# A nanobody against an anti-sigma factor antagonist

A methionine, set between a lysine and a phenylalanine at the end of a helix, marks this site on an anti-sigma factor antagonist from Thermodesulfobacteriota. All structures and binding outcomes here come from computation rather than experiment.

Target: MDITCTLSNNRALVGLSGRMDAVTAPAFEQHCESLITQGTTAVIADMSGLEYISSAGLRSILSSAKKLRTAGGNLSFCGMTGMVDEVFRVSGFFKMFRVFATKDEALAE

Starting nanobody: QVQLQESGGGLVQAGGSLRLSCAASGRTFRIEVMGWFRQAPGKEREFVATIRWSSGSPYYTDSVKGRFTISRDNAKNTVYLQMNSLKPDDTAVYYCAALDFPYIGLLIAELMDYWGQGTQVTVSS

This is the structural model for those sequences.
């Protein structure tokens, strides 16, 4: 799983590509922890490059969201498609989190 | 850090009622959602009902809507599941569960933070 990051207006746009599973999900958690340490607590995850997410990936997202919320921030999402969109729907994550169709819509908030 | 203890399970005839209780102890201020899952023999643990701790808003799986009612007593850190019009298909071990995240809706077992040990419910025909 590849991670990109762009900082703008005290927010991080984190691009995810590939697969989020038990092997790769810790990298996302570590990236969010680093952002918190640097003082950035509003995170938008761009999911447009993510092709697969496992139950371990879902737990890592929820864990990261909890840490961001405790730090006074939040975790939101954009660009969800395919299998990942279906998994978010059945897991209840669409009700847990703000999800935008595009990164431009997420950044406009 | 949070301990959950179920009670109220037992044997009942079809059409009967039972009331399950789950008392929370420890760091109960962490609890945002409490609820119930169940596991029948040879099946996966499945969602039954949850309640949002702060608002009392409930959510039910379709197969129990209109028959089961979840409620809470904030002073006792306890949730209840009133089960009416019980069917043999309701036979399962019922597990109390809690989530440290503000949410109401369908949940999968893999996301829950705390679990009880379970209480058996058996519905005879």
């Amino acid at each position: 799983m590849d991670i990109t990051c762009t900082l703008s207006n005290n927010r991080a746009l984190v691009g995810l590509s590939g697969r989020m599973d038990a092997v790769t999900a810790p990298a996302f958690e570590q990236h969010c922890e680093s952002l918190i340490t640097q003082g950035t607590t509003a995170v938008i995850a761009d999911m447009s490059g993510l092709e697969y997410i496992s139950s371990a990936g879902l737990r890592s997202i929820l864990s990261s969201a909890k840490k961001l919320r405790t730090a006074g921030g939040n975790l939101s999402f954009c660009g969800m498609t395919g299998m990942v969109d279906e998994v978010f729907r059945v897991s209840g994550f669409f009700k847990m989190f703000r999800v935008f169709a595009t990164k431009d819509e997420a950044l406009a908030e | 850090q949070v301990q959950l203890q179920e009670s109220g399970g037992g044997l009942v005839q079809a059409g009967g009622s039972l009331r399950l209780s789950c008392a929370a102890s420890g760091r109960t201020f962490r609890i945002e959602v409490m609820g119930w899952f169940r596991q029948a023999p040879g099946k996966e643990r499945e969602f039954v009902a949850t309640i949002r701790w702060s608002s009392g808003s409930p959510y039910y799986t379709d197969s129990v809507k209109g028959r089961f009612t979840i409620s809470r007593d904030n002073a006792k850190n306890t949730v209840y599941l009133q089960m009416n019009s019980l069917k043999p298909d309701d036979t399962a071990v019922y597990y109390c569960a809690a989530l440290d995240f503000p949410y109401i809706g369908l949940l999968i077992a893999e996301l829950m933070d705390y679990w009880g040990q379970g209480t058996q419910v058996t519905v005879s025909s």

Numbering runs sequentially along each chain, not by an antibody scheme. Every mutation is in the nanobody, in CDR3 unless noted. Each mutant is built on and compared with the working design, the best so far.

## L111V and D113S

True or false: this pair changes predicted binding very little.

Result: False; predicted binding deteriorates sharply. L111 lies against target L58, R59, L62 and F93, while D113 forms a salt bridge with target K66. Valine has less reach and serine has no charge, so either could explain why the mutant cannot be placed reliably.

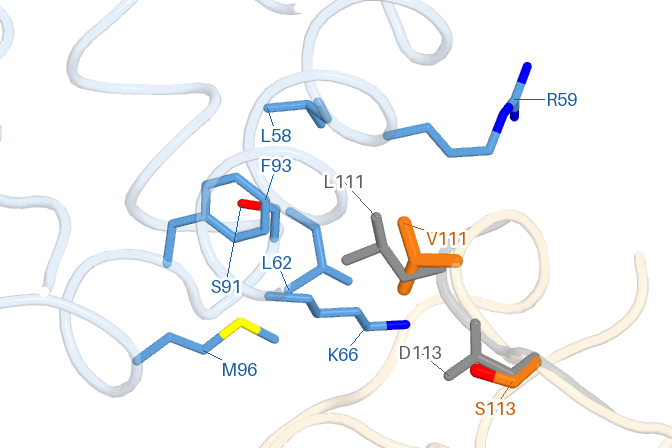
L111V and D113S with target L58, L62, K66 and F93, showing old side chains in gray, new ones in orange and target residues in blue. In every panel, a dashed line is a polar contact in that particular model; the text follows the consensus of the predictions, so the two can differ.

## D100W and F101D

Would this mutant be expected to bind less well than the working design?

Result: Yes, far less well, with no dependable pose. D100 only grazes target K66, but F101 rests on target L62, A65, K66, M96 and F97. Aspartate probably suits that greasy patch poorly, though the bulky W100 may contribute.

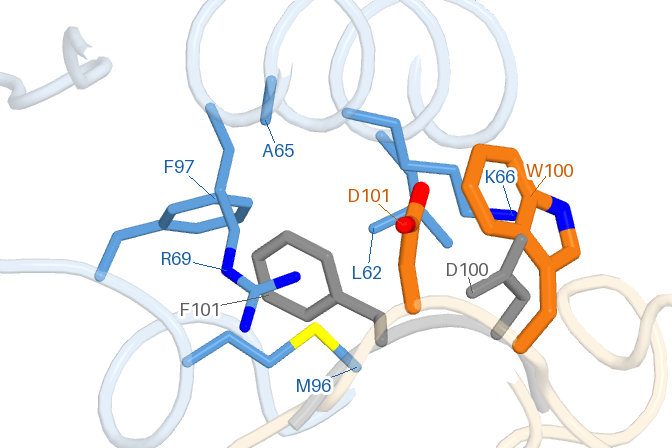
D100W and F101D with target L62, K66, M96 and F97.

## I104V and L111K

True or false: these mutations make the nanobody a weaker predicted binder.

Result: True, much weaker, and its placement is uncertain. I104 merely brushes target K95. The likelier cause is lysine at 111, which brings positive charge to a hydrophobic contact beside target R59.

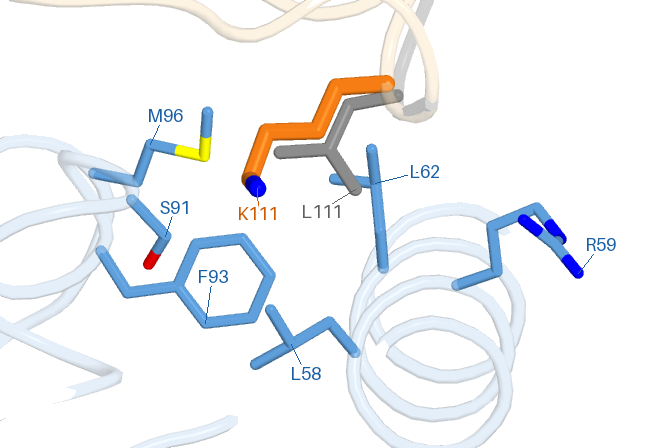
L111K with target L58, R59, L62 and F93.

## Y103N

Can you check whether Y103N gives the target a stronger predicted partner?

Result: No, a far weaker one, without a convincing pose. Y103 covers target G92, K95 and M96. Small, polar asparagine presumably cannot replace that nonpolar contact.

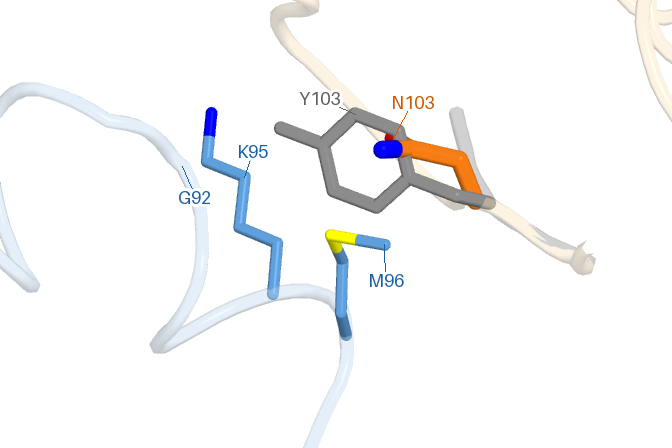
Y103N with target G92, K95 and M96.

## E32D and Y103I

Is this pair a predicted gain in affinity?

Result: No, modelled affinity falls steeply and the pose becomes unreliable. In CDR1, E32 forms a salt bridge with target R69, which the shorter aspartate may not reach. Isoleucine also replaces the ring lying on target G92, K95 and M96.

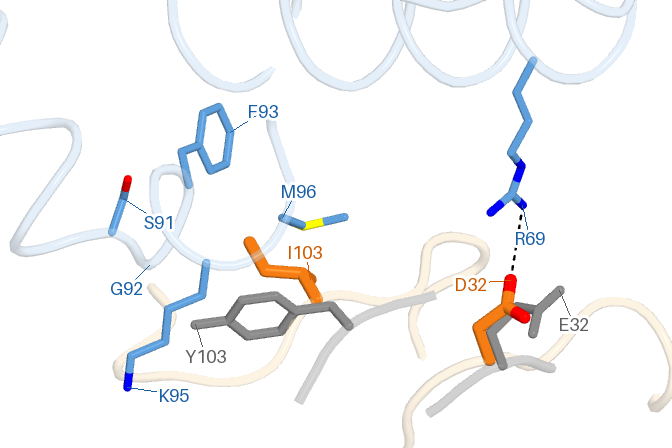
E32D and Y103I with target R69, G92, K95 and M96.

## P102I and L111Y

True or false: these mutations leave computed binding nearly unchanged.

Result: False; computed binding worsens greatly, with no settled pose. Replacing P102, which touches target R69, may loosen the loop, while tyrosine may be too large for the leucine's place beside target L62.

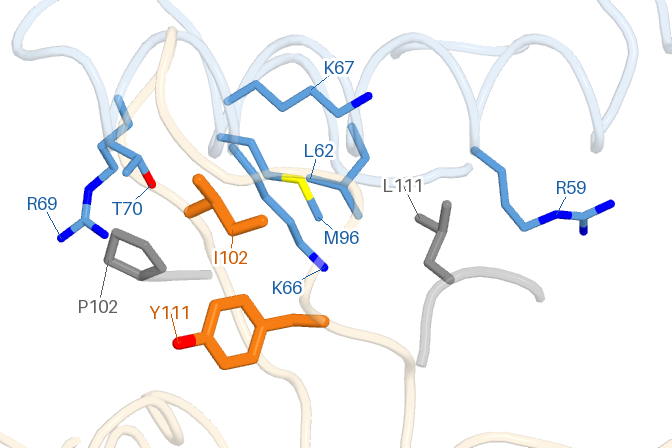
P102I and L111Y with target R59, L62 and R69.

## Y103I

Would Y103I alone be expected to bind less well?

Result: Yes, far less well, again without a trustworthy pose. In this loop, isoleucine apparently cannot stand in for tyrosine against target G92, K95 and M96. The previous pair's loss therefore need not involve E32D.

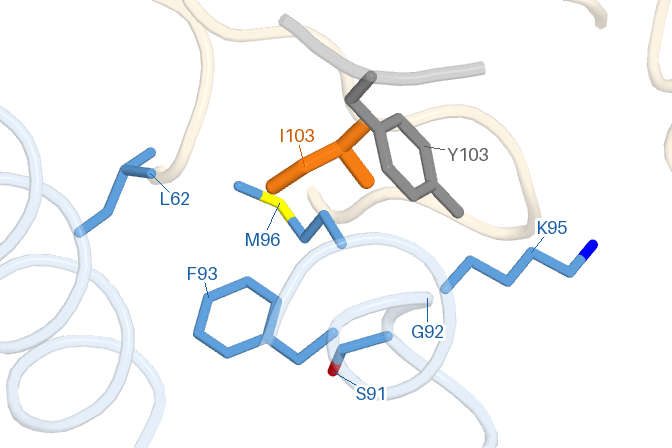
Y103I with target G92, K95 and M96.

## F101P and L106E

True or false: this mutant is a weaker binder in the model.

Result: True, far weaker in the model, and not reliably placed. Proline removes the ring from the patch around target L62 and F97 and constrains the backbone. Glutamate adds charge where L106 skims target V90, S91 and G92. Either could matter.

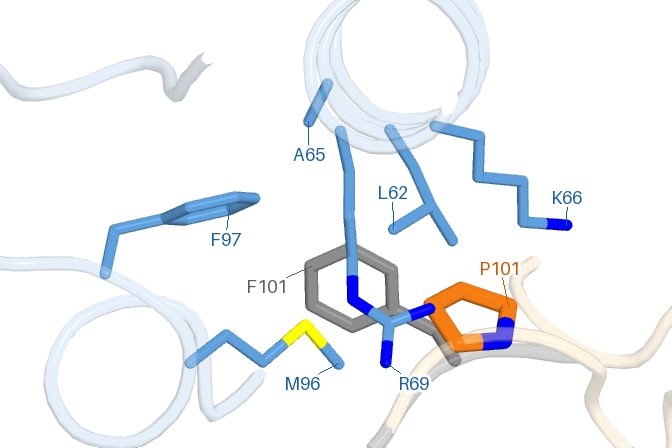
F101P with target L62, A65, M96 and F97.

## Y103R and D113M

Could you check whether this pair makes a stronger predicted partner?

Result: No, a much weaker one, with an uncertain pose. Arginine brings like charge toward target K95, where tyrosine sits, and methionine cannot keep the salt bridge with target K66. Both seem electrostatically unfavorable.

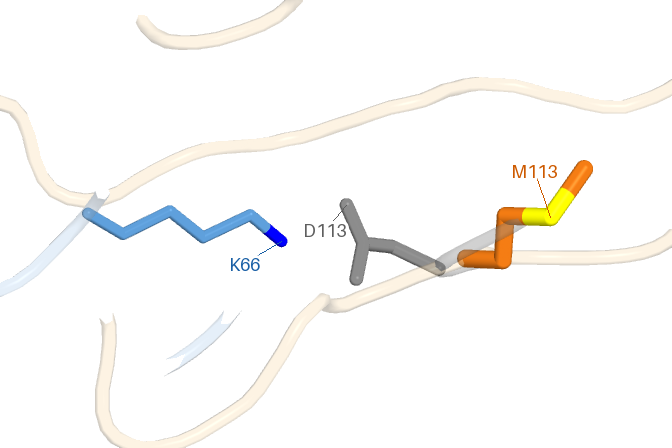
D113M with target K66.

## F101W

Is F101W predicted to be a gain-of-affinity mutation?

Result: Yes, predicted affinity improves greatly. Tryptophan keeps the contacts with target L62, A65, K66, M96 and F97 and adds R69, suggesting that the larger ring covers the patch better. Binder D100 gains a salt bridge and a backbone hydrogen bond with target R69. Meanwhile E32 loses its bridge to R69, and P102 and I108 ease away from target R69 and S91, respectively. This mutant becomes the working design.

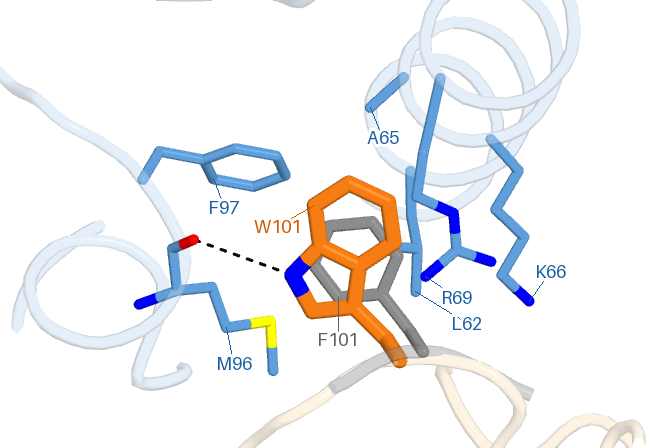
F101W with target L62, A65, K66, R69, M96 and F97.

## P102A and I108V

True or false: this pair barely changes predicted binding.

Result: False; predicted binding drops sharply, leaving no clear pose. P102 now only grazes target R69, and I108 target L58 and S91. Such light contacts do not explain the loss; loop shape might.

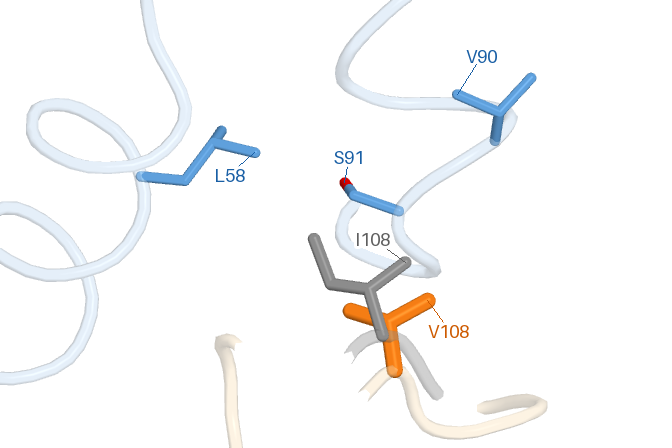
I108V with target L58, V90 and S91.

## W101F and I108G

Would this mutant be expected to bind less well?

Result: Yes, far less well, with no reliable placement. Phenylalanine gives up tryptophan's broader coverage near target R69. Yet the starting design holds a pose with F101, so glycine at 108 probably hurts too, perhaps by loosening the loop near target S91.

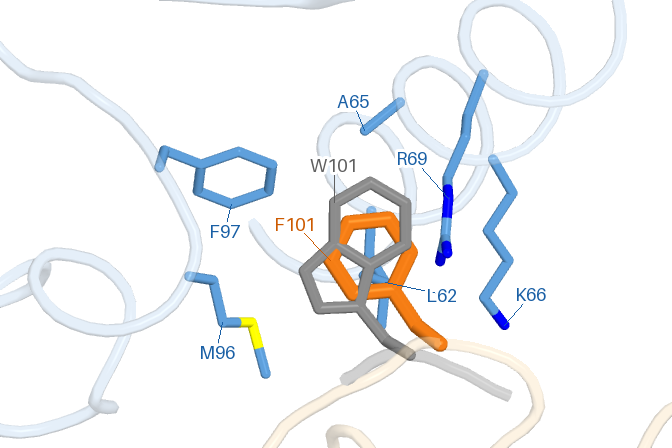
W101F with target L62, R69, M96 and F97.

## Y103K and I104S

True or false: these mutations weaken modelled binding.

Result: True, severely, and the pose is doubtful. I104 has no lasting target contact, so suspicion falls on lysine, which replaces the ring on target M96 and puts positive charge near target K95.

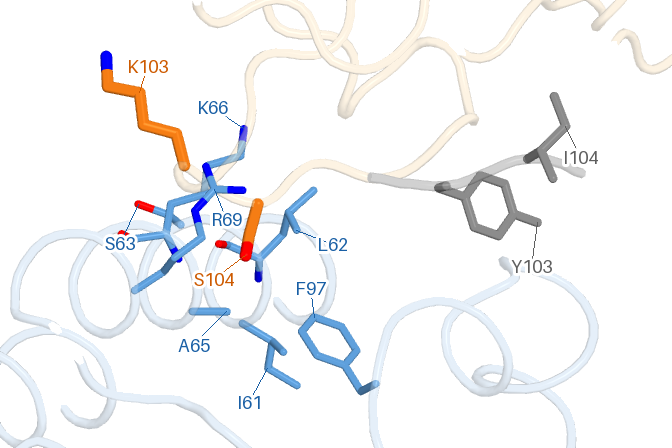
Y103K and I104S with target L62, A65, K66 and R69.

## I104T and L106S

Can you check whether this pair yields a stronger predicted partner?

Result: Yes, a stronger one. T104 brushes target K95, where isoleucine has no steady contact. S106 keeps leucine's light touch on target S91 but loses V90. These small shifts hardly explain the gain, though polar side chains may suit the interface's edge. Both mutations join the working design.

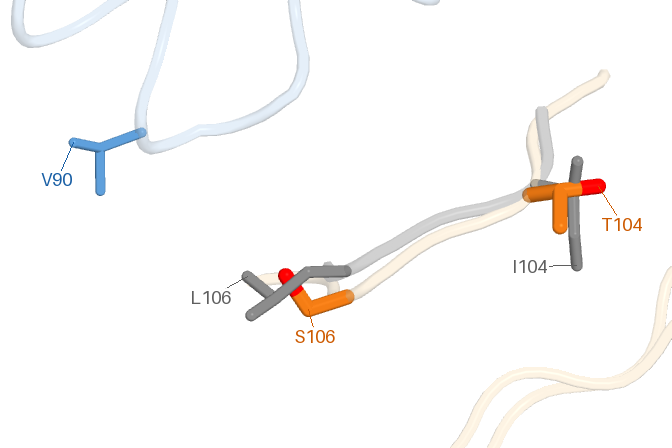
I104T and L106S with target V90.

## Y103I and L107I

Does this pair bring a predicted gain in affinity?

Result: Yes, predicted affinity improves. I103 keeps tyrosine's contacts with target G92, K95 and M96, and I107 presses on M96, which leucine only grazes. Binder I108 gains a backbone-to-backbone hydrogen bond with target S91, and L111 also reaches S91. Since Y103I alone does badly in the starting design, its effect seems to depend on its neighbors. Both mutations are carried forward.

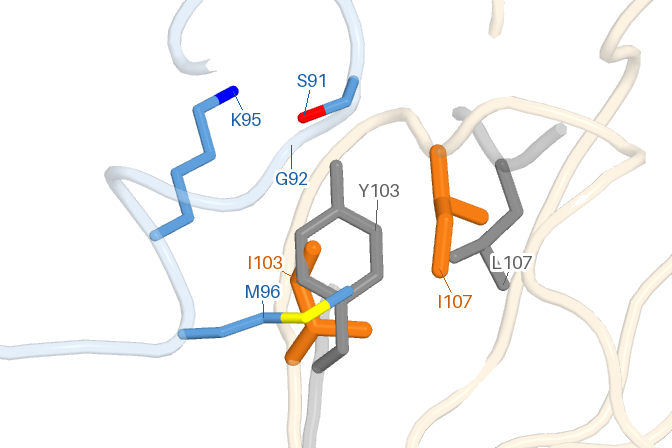
Y103I and L107I with target S91, G92, K95 and M96.

## S106L and D113L

True or false: computed binding changes little with this pair.

Result: False; computed binding deteriorates badly, with no secure pose. S106 lightly touches target S91, G92 and K95, and earlier working designs tolerate leucine there. Losing the D113 salt bridge with target K66 is the likelier cause.

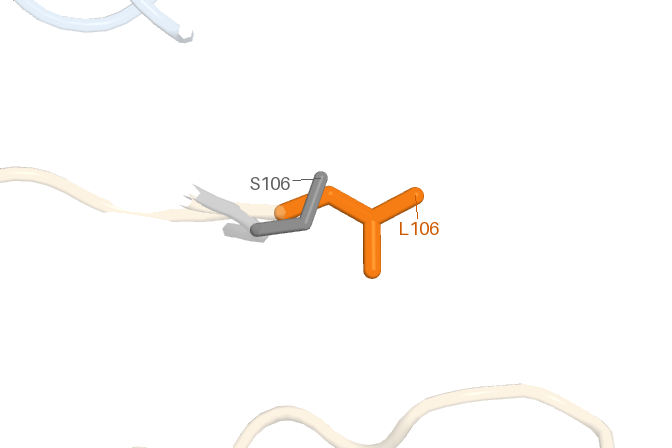
A close-up of S106L, with no target residue near enough to be drawn.

## T104K and D113W

Would this mutant be predicted to bind less well?

Result: Yes, far less well, and its placement is unclear. Lysine brings positive charge where T104 skims target K95, and tryptophan removes the acid paired with target K66. Either may be responsible.

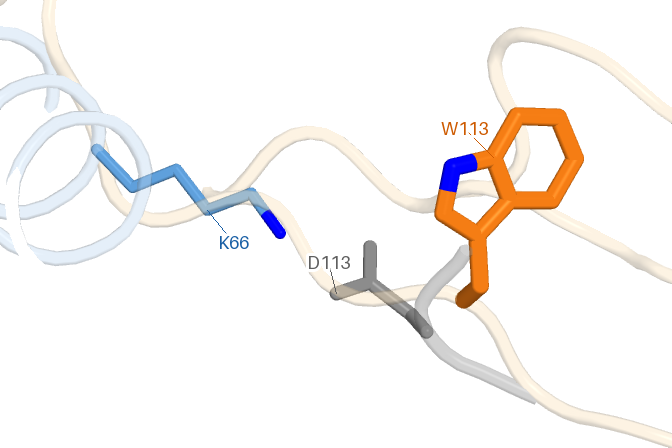
D113W with target K66.

## L99F and I107S

True or false: this pair makes a weaker predicted binder.

Result: True, much weaker, without a dependable pose. Serine likely gives up the hydrophobic contact of I107 with target M96. Phenylalanine may crowd the loop where L99 grazes target L62 and M96.

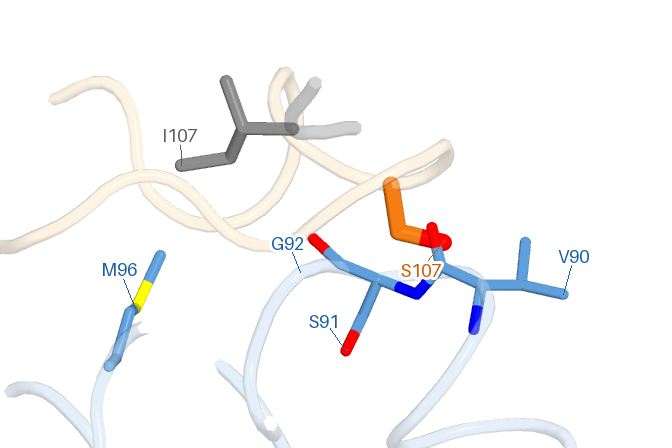
I107S with target V90, S91, G92 and M96.

## The final design

The best design overall carries F101W, Y103I, I104T, L106S and L107I. It is predicted to bind far better than the start, with a confidently modelled interface.

Final nanobody: QVQLQESGGGLVQAGGSLRLSCAASGRTFRIEVMGWFRQAPGKEREFVATIRWSSGSPYYTDSVKGRFTISRDNAKNTVYLQMNSLKPDDTAVYYCAALDWPITGSIIAELMDYWGQGTQVTVSS

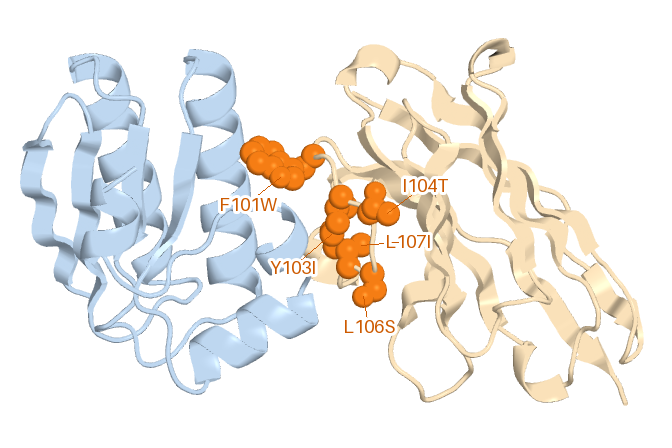
The whole final complex, with the target pale blue, the nanobody pale orange and side chains that differ from the start as orange spheres.

## What this target wants

The predictions favor a CDR3 that surrounds target M96 with hydrophobic side chains. Tryptophan at 101 spans the patch from target L62 to F97 and, in the final model, hydrogen-bonds to the M96 backbone. Position 103 needs nonpolar bulk: tyrosine, or isoleucine in the revised loop with I107. Binder L111 lies against target L58, R59, L62, S91 and F93, while I108 meets target V90 and S91, and E110 touches target S55.

Around this core, the models favor acids facing the target's bases, D100 with R69 and D113 with K66, and small polar residues at 104 and 106. They argue against charged or small polar side chains at 101, 103, 107 and 111, against shrinking I108, and against replacing P102 or D113. Most of these warnings come from paired mutations, so the blame on any single position remains an inference.